# Minibinder edits against the FDX-ACB domain of a phenylalanine--tRNA ligase

The target was the FDX-ACB domain of the phenylalanine--tRNA ligase beta subunit from Nitrosococcus oceani.

Target sequence: SKFPAIRRDIAFLVNANIPVQVVFDCLKGCESDILKEFQLFDVYTGKGIDPDKKSLALKLILQHPSYTLTDDRVNIFIERVMALLVTELGAIIR

Starting minibinder sequence: NSTIGIYIFTIMIALRKLSRIAKRKGSGARELKKSLKKLKKKFKEMEKNSNYSKEELYKFIKELRKAIKKYQ

The two are predicted to dock like this:
């Protein structure tokens, strides 16, 4: 695509026993014409996090083949992704 | 507040998912249909109040997720 790509980072808590692959599979099942890739870049357990939880941070690369994404379109998509993670995995948004 | 908005949107998605499960199961979903009616009423009361927190919304989401797991 000749249109700009946009990076957005998301972070959330899940039960520590949820394998990272389950998170990836959830995101792969998200039907979207703008999610080009995603990558886990941080896993945190420690102070400030309940012992049965872990914090995950993912990079999302967003791009449309036919037009430049607006902030509003991106924000709506991020809200949909976060709602999916909460619904399917019990993710907690801090 | 974006977290509250995300949680409200999550509740709407979860209720819709429960409705689809109830339709798919038909007469075998009598308990689910009763529970769904109560859950929808509870959410409507939360919306009327406008005095809900992230913690209250997430608690309700946990209730909805439990119902989805039970009946799916």
């Amino acid at each position: 695509s000749k249109f700009p790509a946009i990076r957005r980072d998301i972070a959330f808590l899940v039960n520590a026993n949820i394998p990272v692959q389950v998170v990836f599979d959830c995101l792969k099942g998200c039907e979207s014409d703008i999610l080009k890739e995603f990558q886990l870049f941080d896993v945190y357990t420690g102070k400030g996090i309940d012992p049965d939880k872990k914090s995950l941070a993912l990079k999302l690369i967003l791009q449309h083949p036919s037009y430049t994404l607006t902030d509003d379109r991106v924000n709506i998509f991020i809200e949909r992704v976060m709602a999916l993670l909460v619904t399917e995995l019990g993710a907690i948004i801090r | 507040n974006s977290t509250i908005g995300i949680y409200i949107f999550t509740i709407m998605i979860a209720l819709r998912k429960l409705s689809r499960i109830a339709k798919r199961k038909g007469s075998g979903a009598r308990e689910l249909k009763k529970s769904l009616k109560k859950l929808k009423k509870k959410f409507k009361e939360m919306e009327k109040n406008s005095n809900y927190s992230k913690e209250e919304l997430y608690k309700f989401i946990k209730e909805l997720r439990k119902a989805i797991k039970k009946y799916q």

All structures and outcomes here were computed rather than measured, so any statement about binding is a prediction from a modeled interface.

Design 1. Y58R ranked far lower than the starting design, which remained the working design. In the binder's third helix, Y58 had hydrogen-bonded to the backbone of target G90 and rested against A91 and I92 in the same loop. Arginine kept only the I92 contact. Although it can donate hydrogen bonds, its flexible chain apparently could not stand in for a rigid ring that presents a hydroxyl to the loop.

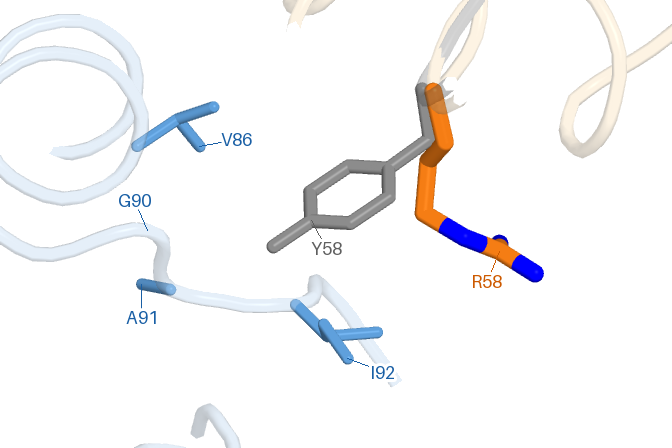
Y58R is shown near target V86, G90, A91 and I92, with the old side chain gray, the new one orange and target residues blue. Throughout, dashed lines are the polar contacts of just the one model drawn; some don't hold up in repeat predictions, and the text doesn't count them.

Design 2. G5R ranked far higher and became the working design. Glycine at this position in the binder's first helix had made no lasting contact, whereas arginine lay against target E79 and formed a salt bridge with it. Binder F9 lost its contact with target R80. The new charge pair probably accounted for the gain, perhaps helped by arginine's greater tendency to form a helix.

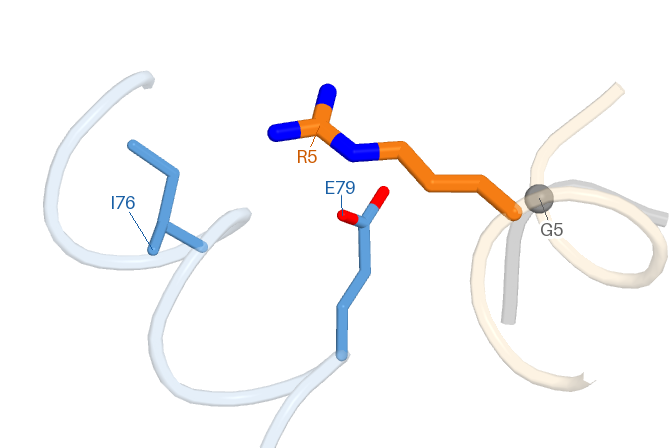
G5R is shown with target I76 and E79.

Design 3. R65Q underperformed the working design in silico by a wide margin. From the third helix, binder R65 had hydrogen-bonded to the backbone of target V86, T87 and E88 while lying against T87 and G90. Glutamine retained the bonds to V86 and T87 but lost the rest, and binder F9 lost a contact with target E79. The end of a target helix exposes carbonyl oxygens, which likely suited a long, positive donor better than a shorter, neutral amide.

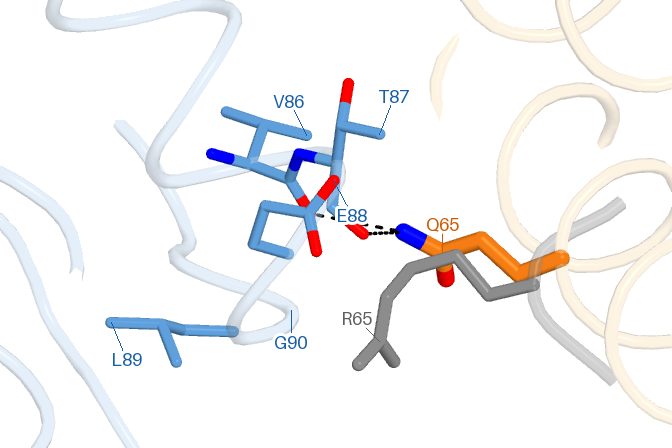
R65Q is shown beside target V86, T87, E88, L89 and G90.

Design 4. T10Y ranked much worse. Binder T10, in the first helix, had sat against target V86 and T87, but the tyrosine variant could not be placed on the target with confidence. A plausible reading is that the two helices ran too close here to admit an aromatic ring.

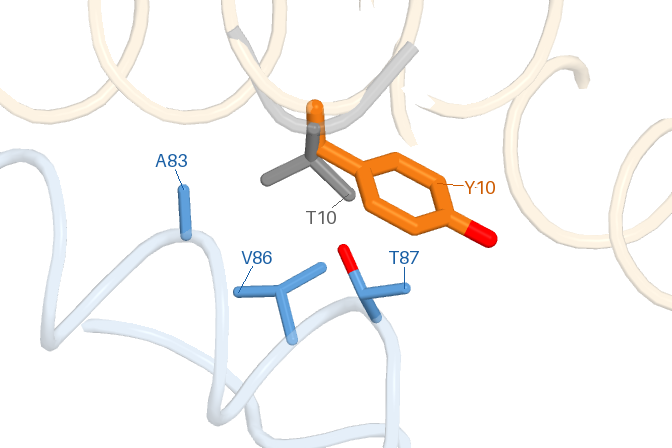
T10Y is shown with target A83, V86 and T87.

Design 5. T3I left the ranking essentially unchanged and was not kept. Near the start of the binder's first helix, threonine and isoleucine both touched target I93, while binder R65 no longer lay against target T87 in the variant. Replacing the hydroxyl with more hydrocarbon reached no new partner, which may explain the lack of benefit.

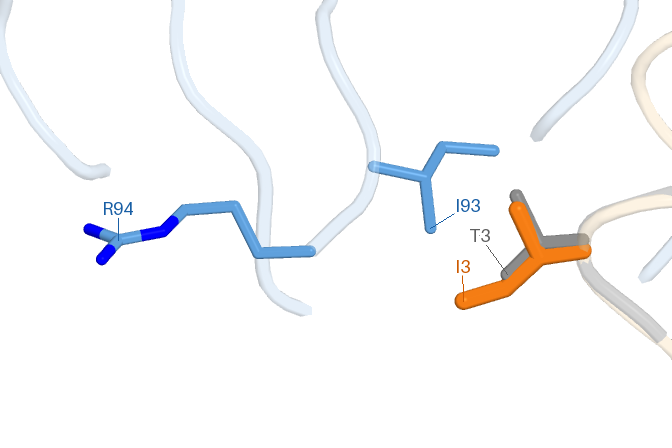
T3I is shown next to target I93 and R94.

Design 6. K54A ranked about level with the working design, so the lysine stayed. Binder K54, in the third helix, had only grazed target R94, and alanine made no persistent contact. Removing a positive charge near an arginine might have relieved repulsion, but this encounter seemed too marginal to matter.

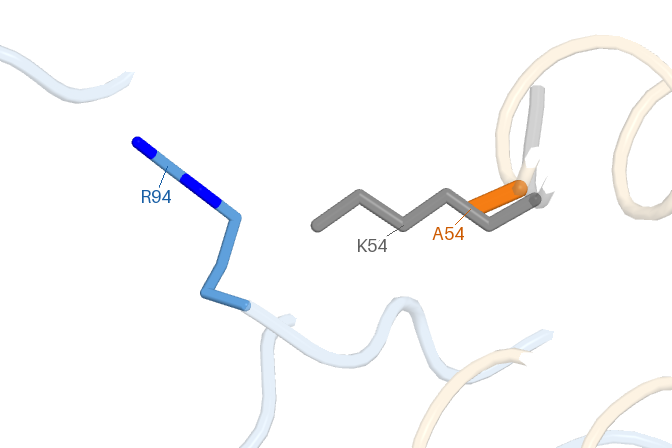
K54A is shown with target R94.

Design 7. T10W ranked far below the working design. Where the binder's threonine had fitted against target V86 and T87, tryptophan left the complex without a reliable predicted arrangement. As with tyrosine, crowding was the likely cause, since extra hydrophobic surface helps only where there is room to bury it.

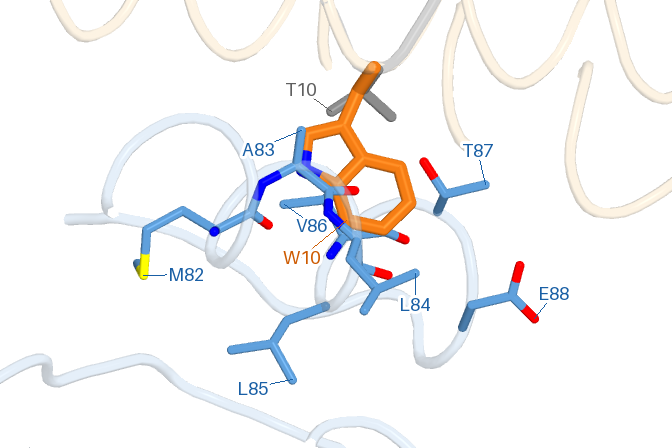
T10W is overlaid on the earlier design's pose, with target residues M82 through E88.

Design 8. T10H also underperformed heavily in silico. No dependable binding mode emerged to replace the fit of binder T10 against target V86 and T87. Histidine is smaller and more polar than the other rings tried here, so the shared result pointed to a tight limit on size.

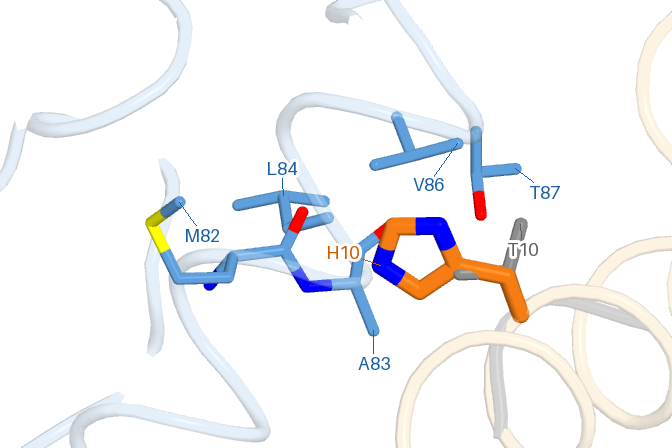
T10H is overlaid on the earlier design's pose, with target M82, A83, L84, V86 and T87.

Design 9. With Y7N, the design ranked far worse. Binder Y7, in the first helix, had covered target V86 and I93 and hydrogen-bonded to the I93 backbone. The asparagine variant had no trustworthy placement on the target. A short amide was probably a poor match for this hydrophobic patch, though without a reliable structure the cause remained uncertain.

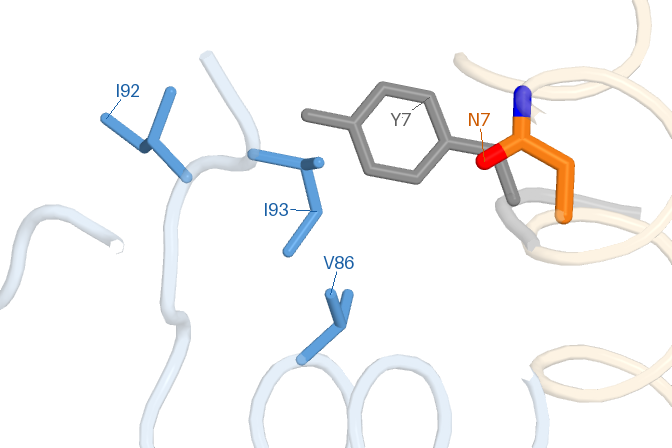
Y7N is shown with target V86, I92 and I93.

Design 10. R5Y ranked much lower. The binder lost the salt bridge and side-chain contact that R5 had made with target E79, and tyrosine found no stable partner. Binder F9 also lost touch with E79, and binder R65 gave up its bond to the backbone of target V86. Together with design 2, this suggested that position 5 needed a flexible positive side chain and that bulk alone would not serve.

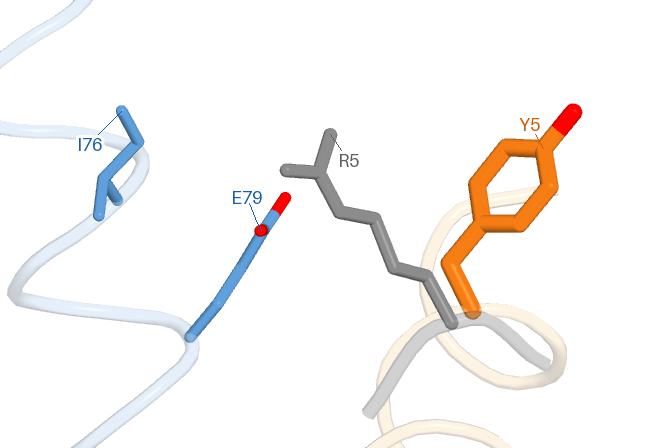
R5Y is shown with target I76 and E79.

Design 11. Y58N ranked far worse than the working design. Asparagine kept neither the binder tyrosine's hydrogen bond to target G90 nor its contact with I92, presumably because it was too short. The binder's first helix also rearranged its contacts: T3 lost target I93, and Y7 lost V86 and its bond to the I93 backbone. Binder F9 gained target R80, and binder T10 gained A83 and a backbone hydrogen bond to T87, but these did not compensate.

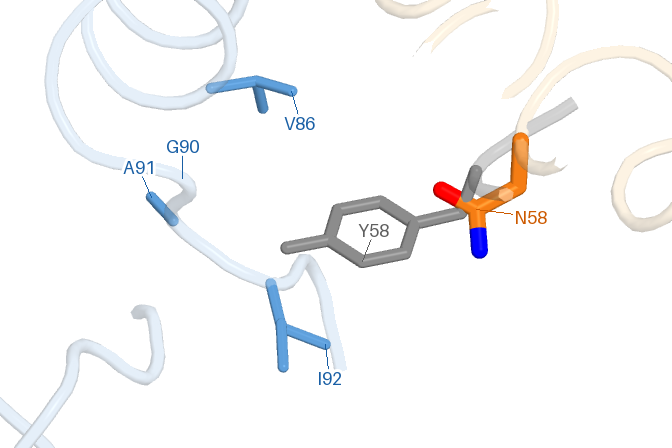
Y58N is shown near target V86, G90, A91 and I92.

Design 12. Y7H plainly underperformed in silico. The binder's histidine still touched target I93, but lacked tyrosine's contact with V86 and its hydrogen bond to the I93 backbone. Binder Y58 picked up target V86 and a bond to the A91 backbone. The smaller ring seemed to preserve only part of tyrosine's role, and the neighbor's new contacts did not make up the difference.

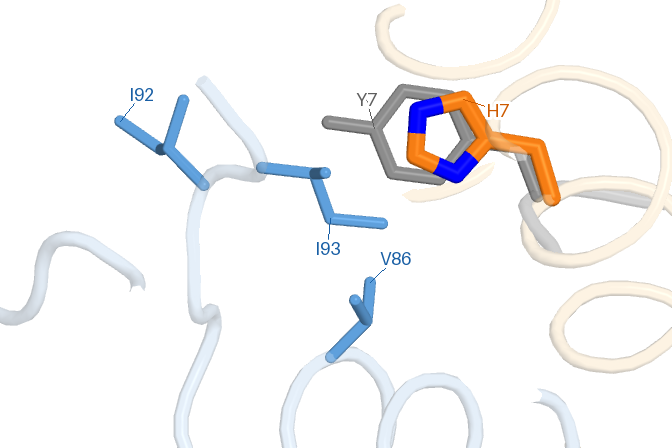
Y7H is shown with target V86, I92 and I93.

Design 13. Y58F ranked far lower. Removing just the hydroxyl cost binder position 58 both its bond to target G90 and its contact with I92. Binder Y7 also lost target V86 and its I93 hydrogen bond, and binder R65 lost its bond to the E88 backbone. New contacts from binder F9 to target R80, and from binder T10 and I13 to target A83, did not offset this. The hydroxyl therefore appeared to anchor the ring and help position the surrounding interface.

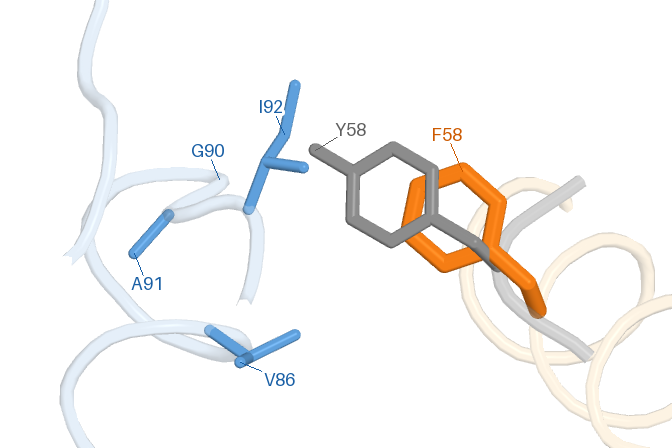
Y58F is shown near target V86, G90, A91 and I92.

Design 14. R65S left the design ranking much worse. Serine only brushed target T87, without the binder arginine's bonds to the V86, T87 and E88 backbone or its contact with G90. Binder I6 also lost target A83, and binder T10 lost target T87. Like the glutamine result, this implied that the end of the target helix called for arginine's reach and charge.

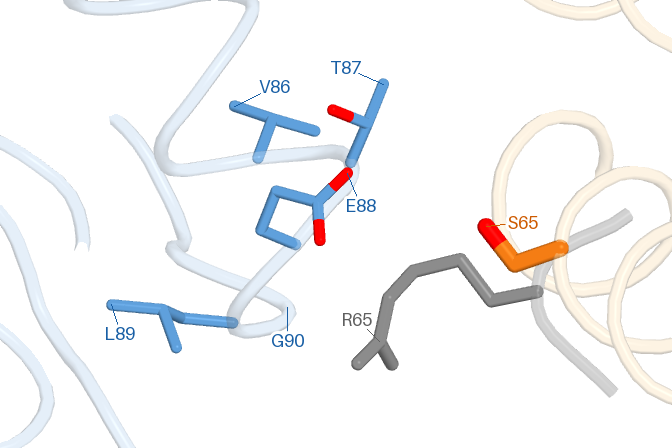
R65S is shown beside target V86, T87, E88, L89 and G90.

Design 15. I6L ranked lower. In the binder's first helix, leucine touched the same target residues as isoleucine: E79, M82, A83 and I93. Elsewhere, binder F9 gained target A83, but binder T10 lost T87 and binder R65 lost its bonds to the V86 and E88 backbone. The local contacts did not explain the drop, although the different branching may have altered how the binder sat.

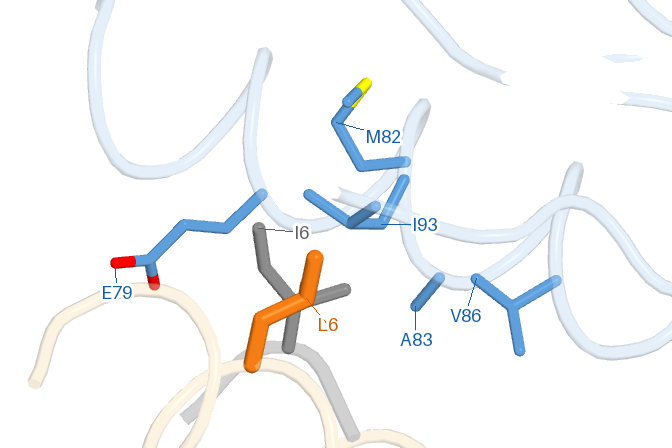
I6L is shown among target E79, M82, A83, V86 and I93.

Design 16. F9I outperformed the working design in silico and was carried forward alongside G5R. Binder F9, in the first helix, had leaned on target E79, whereas isoleucine settled against A83. A compact aliphatic side chain on alanine's methyl group was plausibly a better match than an aromatic ring beside an acidic residue.

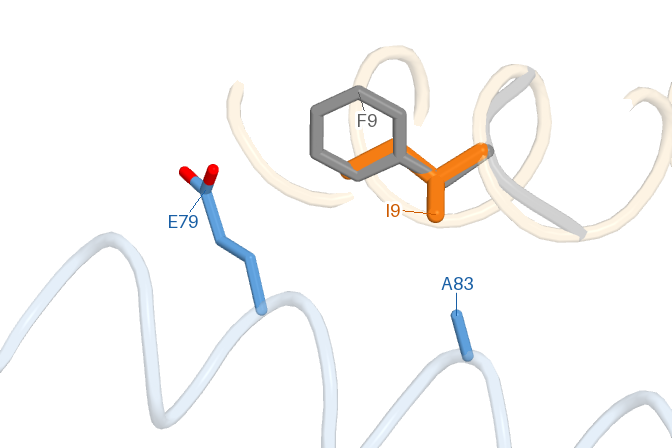
F9I is shown with target E79 and A83.

Design 17. Y7A ranked worse than the new working design. Alanine kept none of the binder tyrosine's interactions with target V86 and I93. Binder T3 and I6 also lost I93, and binder Y58 lost its bond to target G90. Binder I9 gained target E79 while binder T10 and I13 gained A83, suggesting a shift away from the target's terminal loop. Every replacement for Y7 had ranked lower, but side-chain size could not explain why asparagine caused a larger drop than alanine.

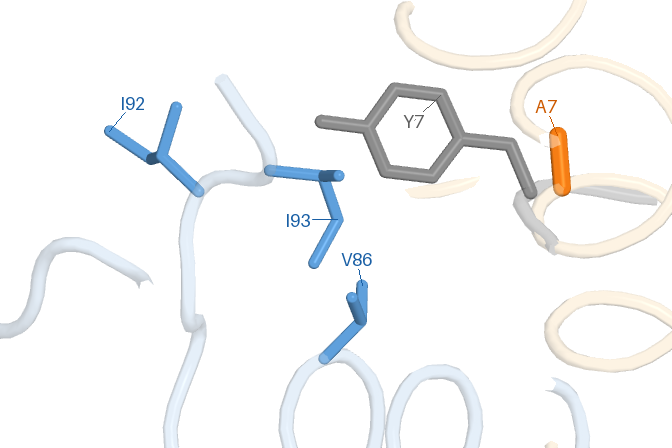
Y7A is shown with target V86, I92 and I93.

Design 18. T10A ranked higher and joined G5R and F9I in the working design. The binder's threonine had rested on target V86 and T87, while alanine lay against A83 and V86 and formed a backbone hydrogen bond to T87. Binder I13 gained target A83, though binder R65 lost its bond to the V86 backbone. The small, helix-favoring residue probably let the helices fit more closely, consistent with the poor results for rings at this position.

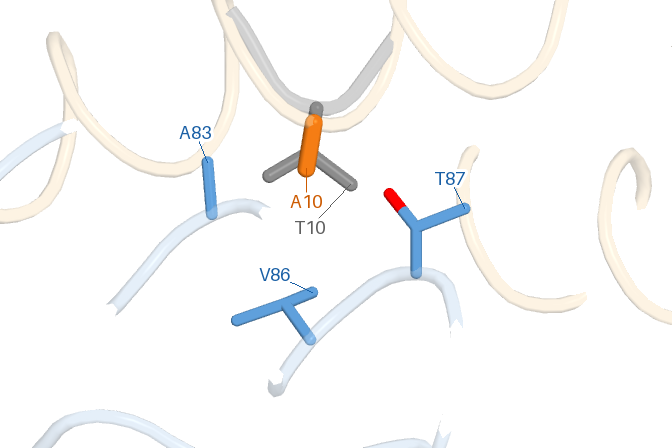
T10A is shown with target A83, V86 and T87.

The best design overall was G5R+F9I+T10A, which ranked far higher than the start and had a confidently predicted interface.

Final minibinder sequence: NSTIRIYIIAIMIALRKLSRIAKRKGSGARELKKSLKKLKKKFKEMEKNSNYSKEELYKFIKELRKAIKKYQ

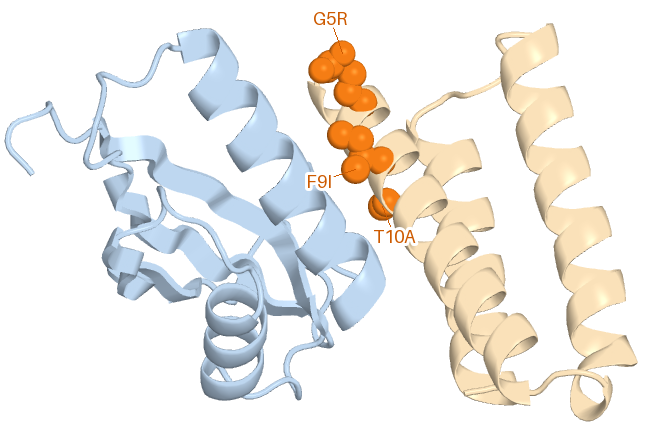
The whole final complex is shown with the target pale blue, the binder pale orange and the side chains that differ from the start as orange spheres.

The predictions favored a binder whose first helix fitted closely along the target helix from E79 to E88. Binder position 5 did best with a positive arginine facing target E79. Isoleucine was preferred over leucine at binder position 6, against target M82, A83 and I93, and over phenylalanine at position 9, against A83. Binder position 10 favored a small alanine against target A83 and V86.

Around the end of that helix and the following loop, the predictions favored side chains that combined packing with hydrogen bonds to the target backbone. These were binder Y7 at target V86 and I93, binder Y58 at target G90 and I92, and binder R65 at target T87, E88 and G90. Binder I13 on target A83 and T87, binder I61 on target V86 and the salt bridge from binder K17 to target E88 were also present in the final model, but were never edited. Neither was binder R16, which sat near the like charge of target R80.

The computed rankings argued against rings at binder position 10, tyrosine in place of R5, shorter neutral residues in place of R65, and replacing either Y7 or Y58, even by removing only the Y58 hydroxyl. The edits tried at binder positions 3 and 54 made little predicted difference.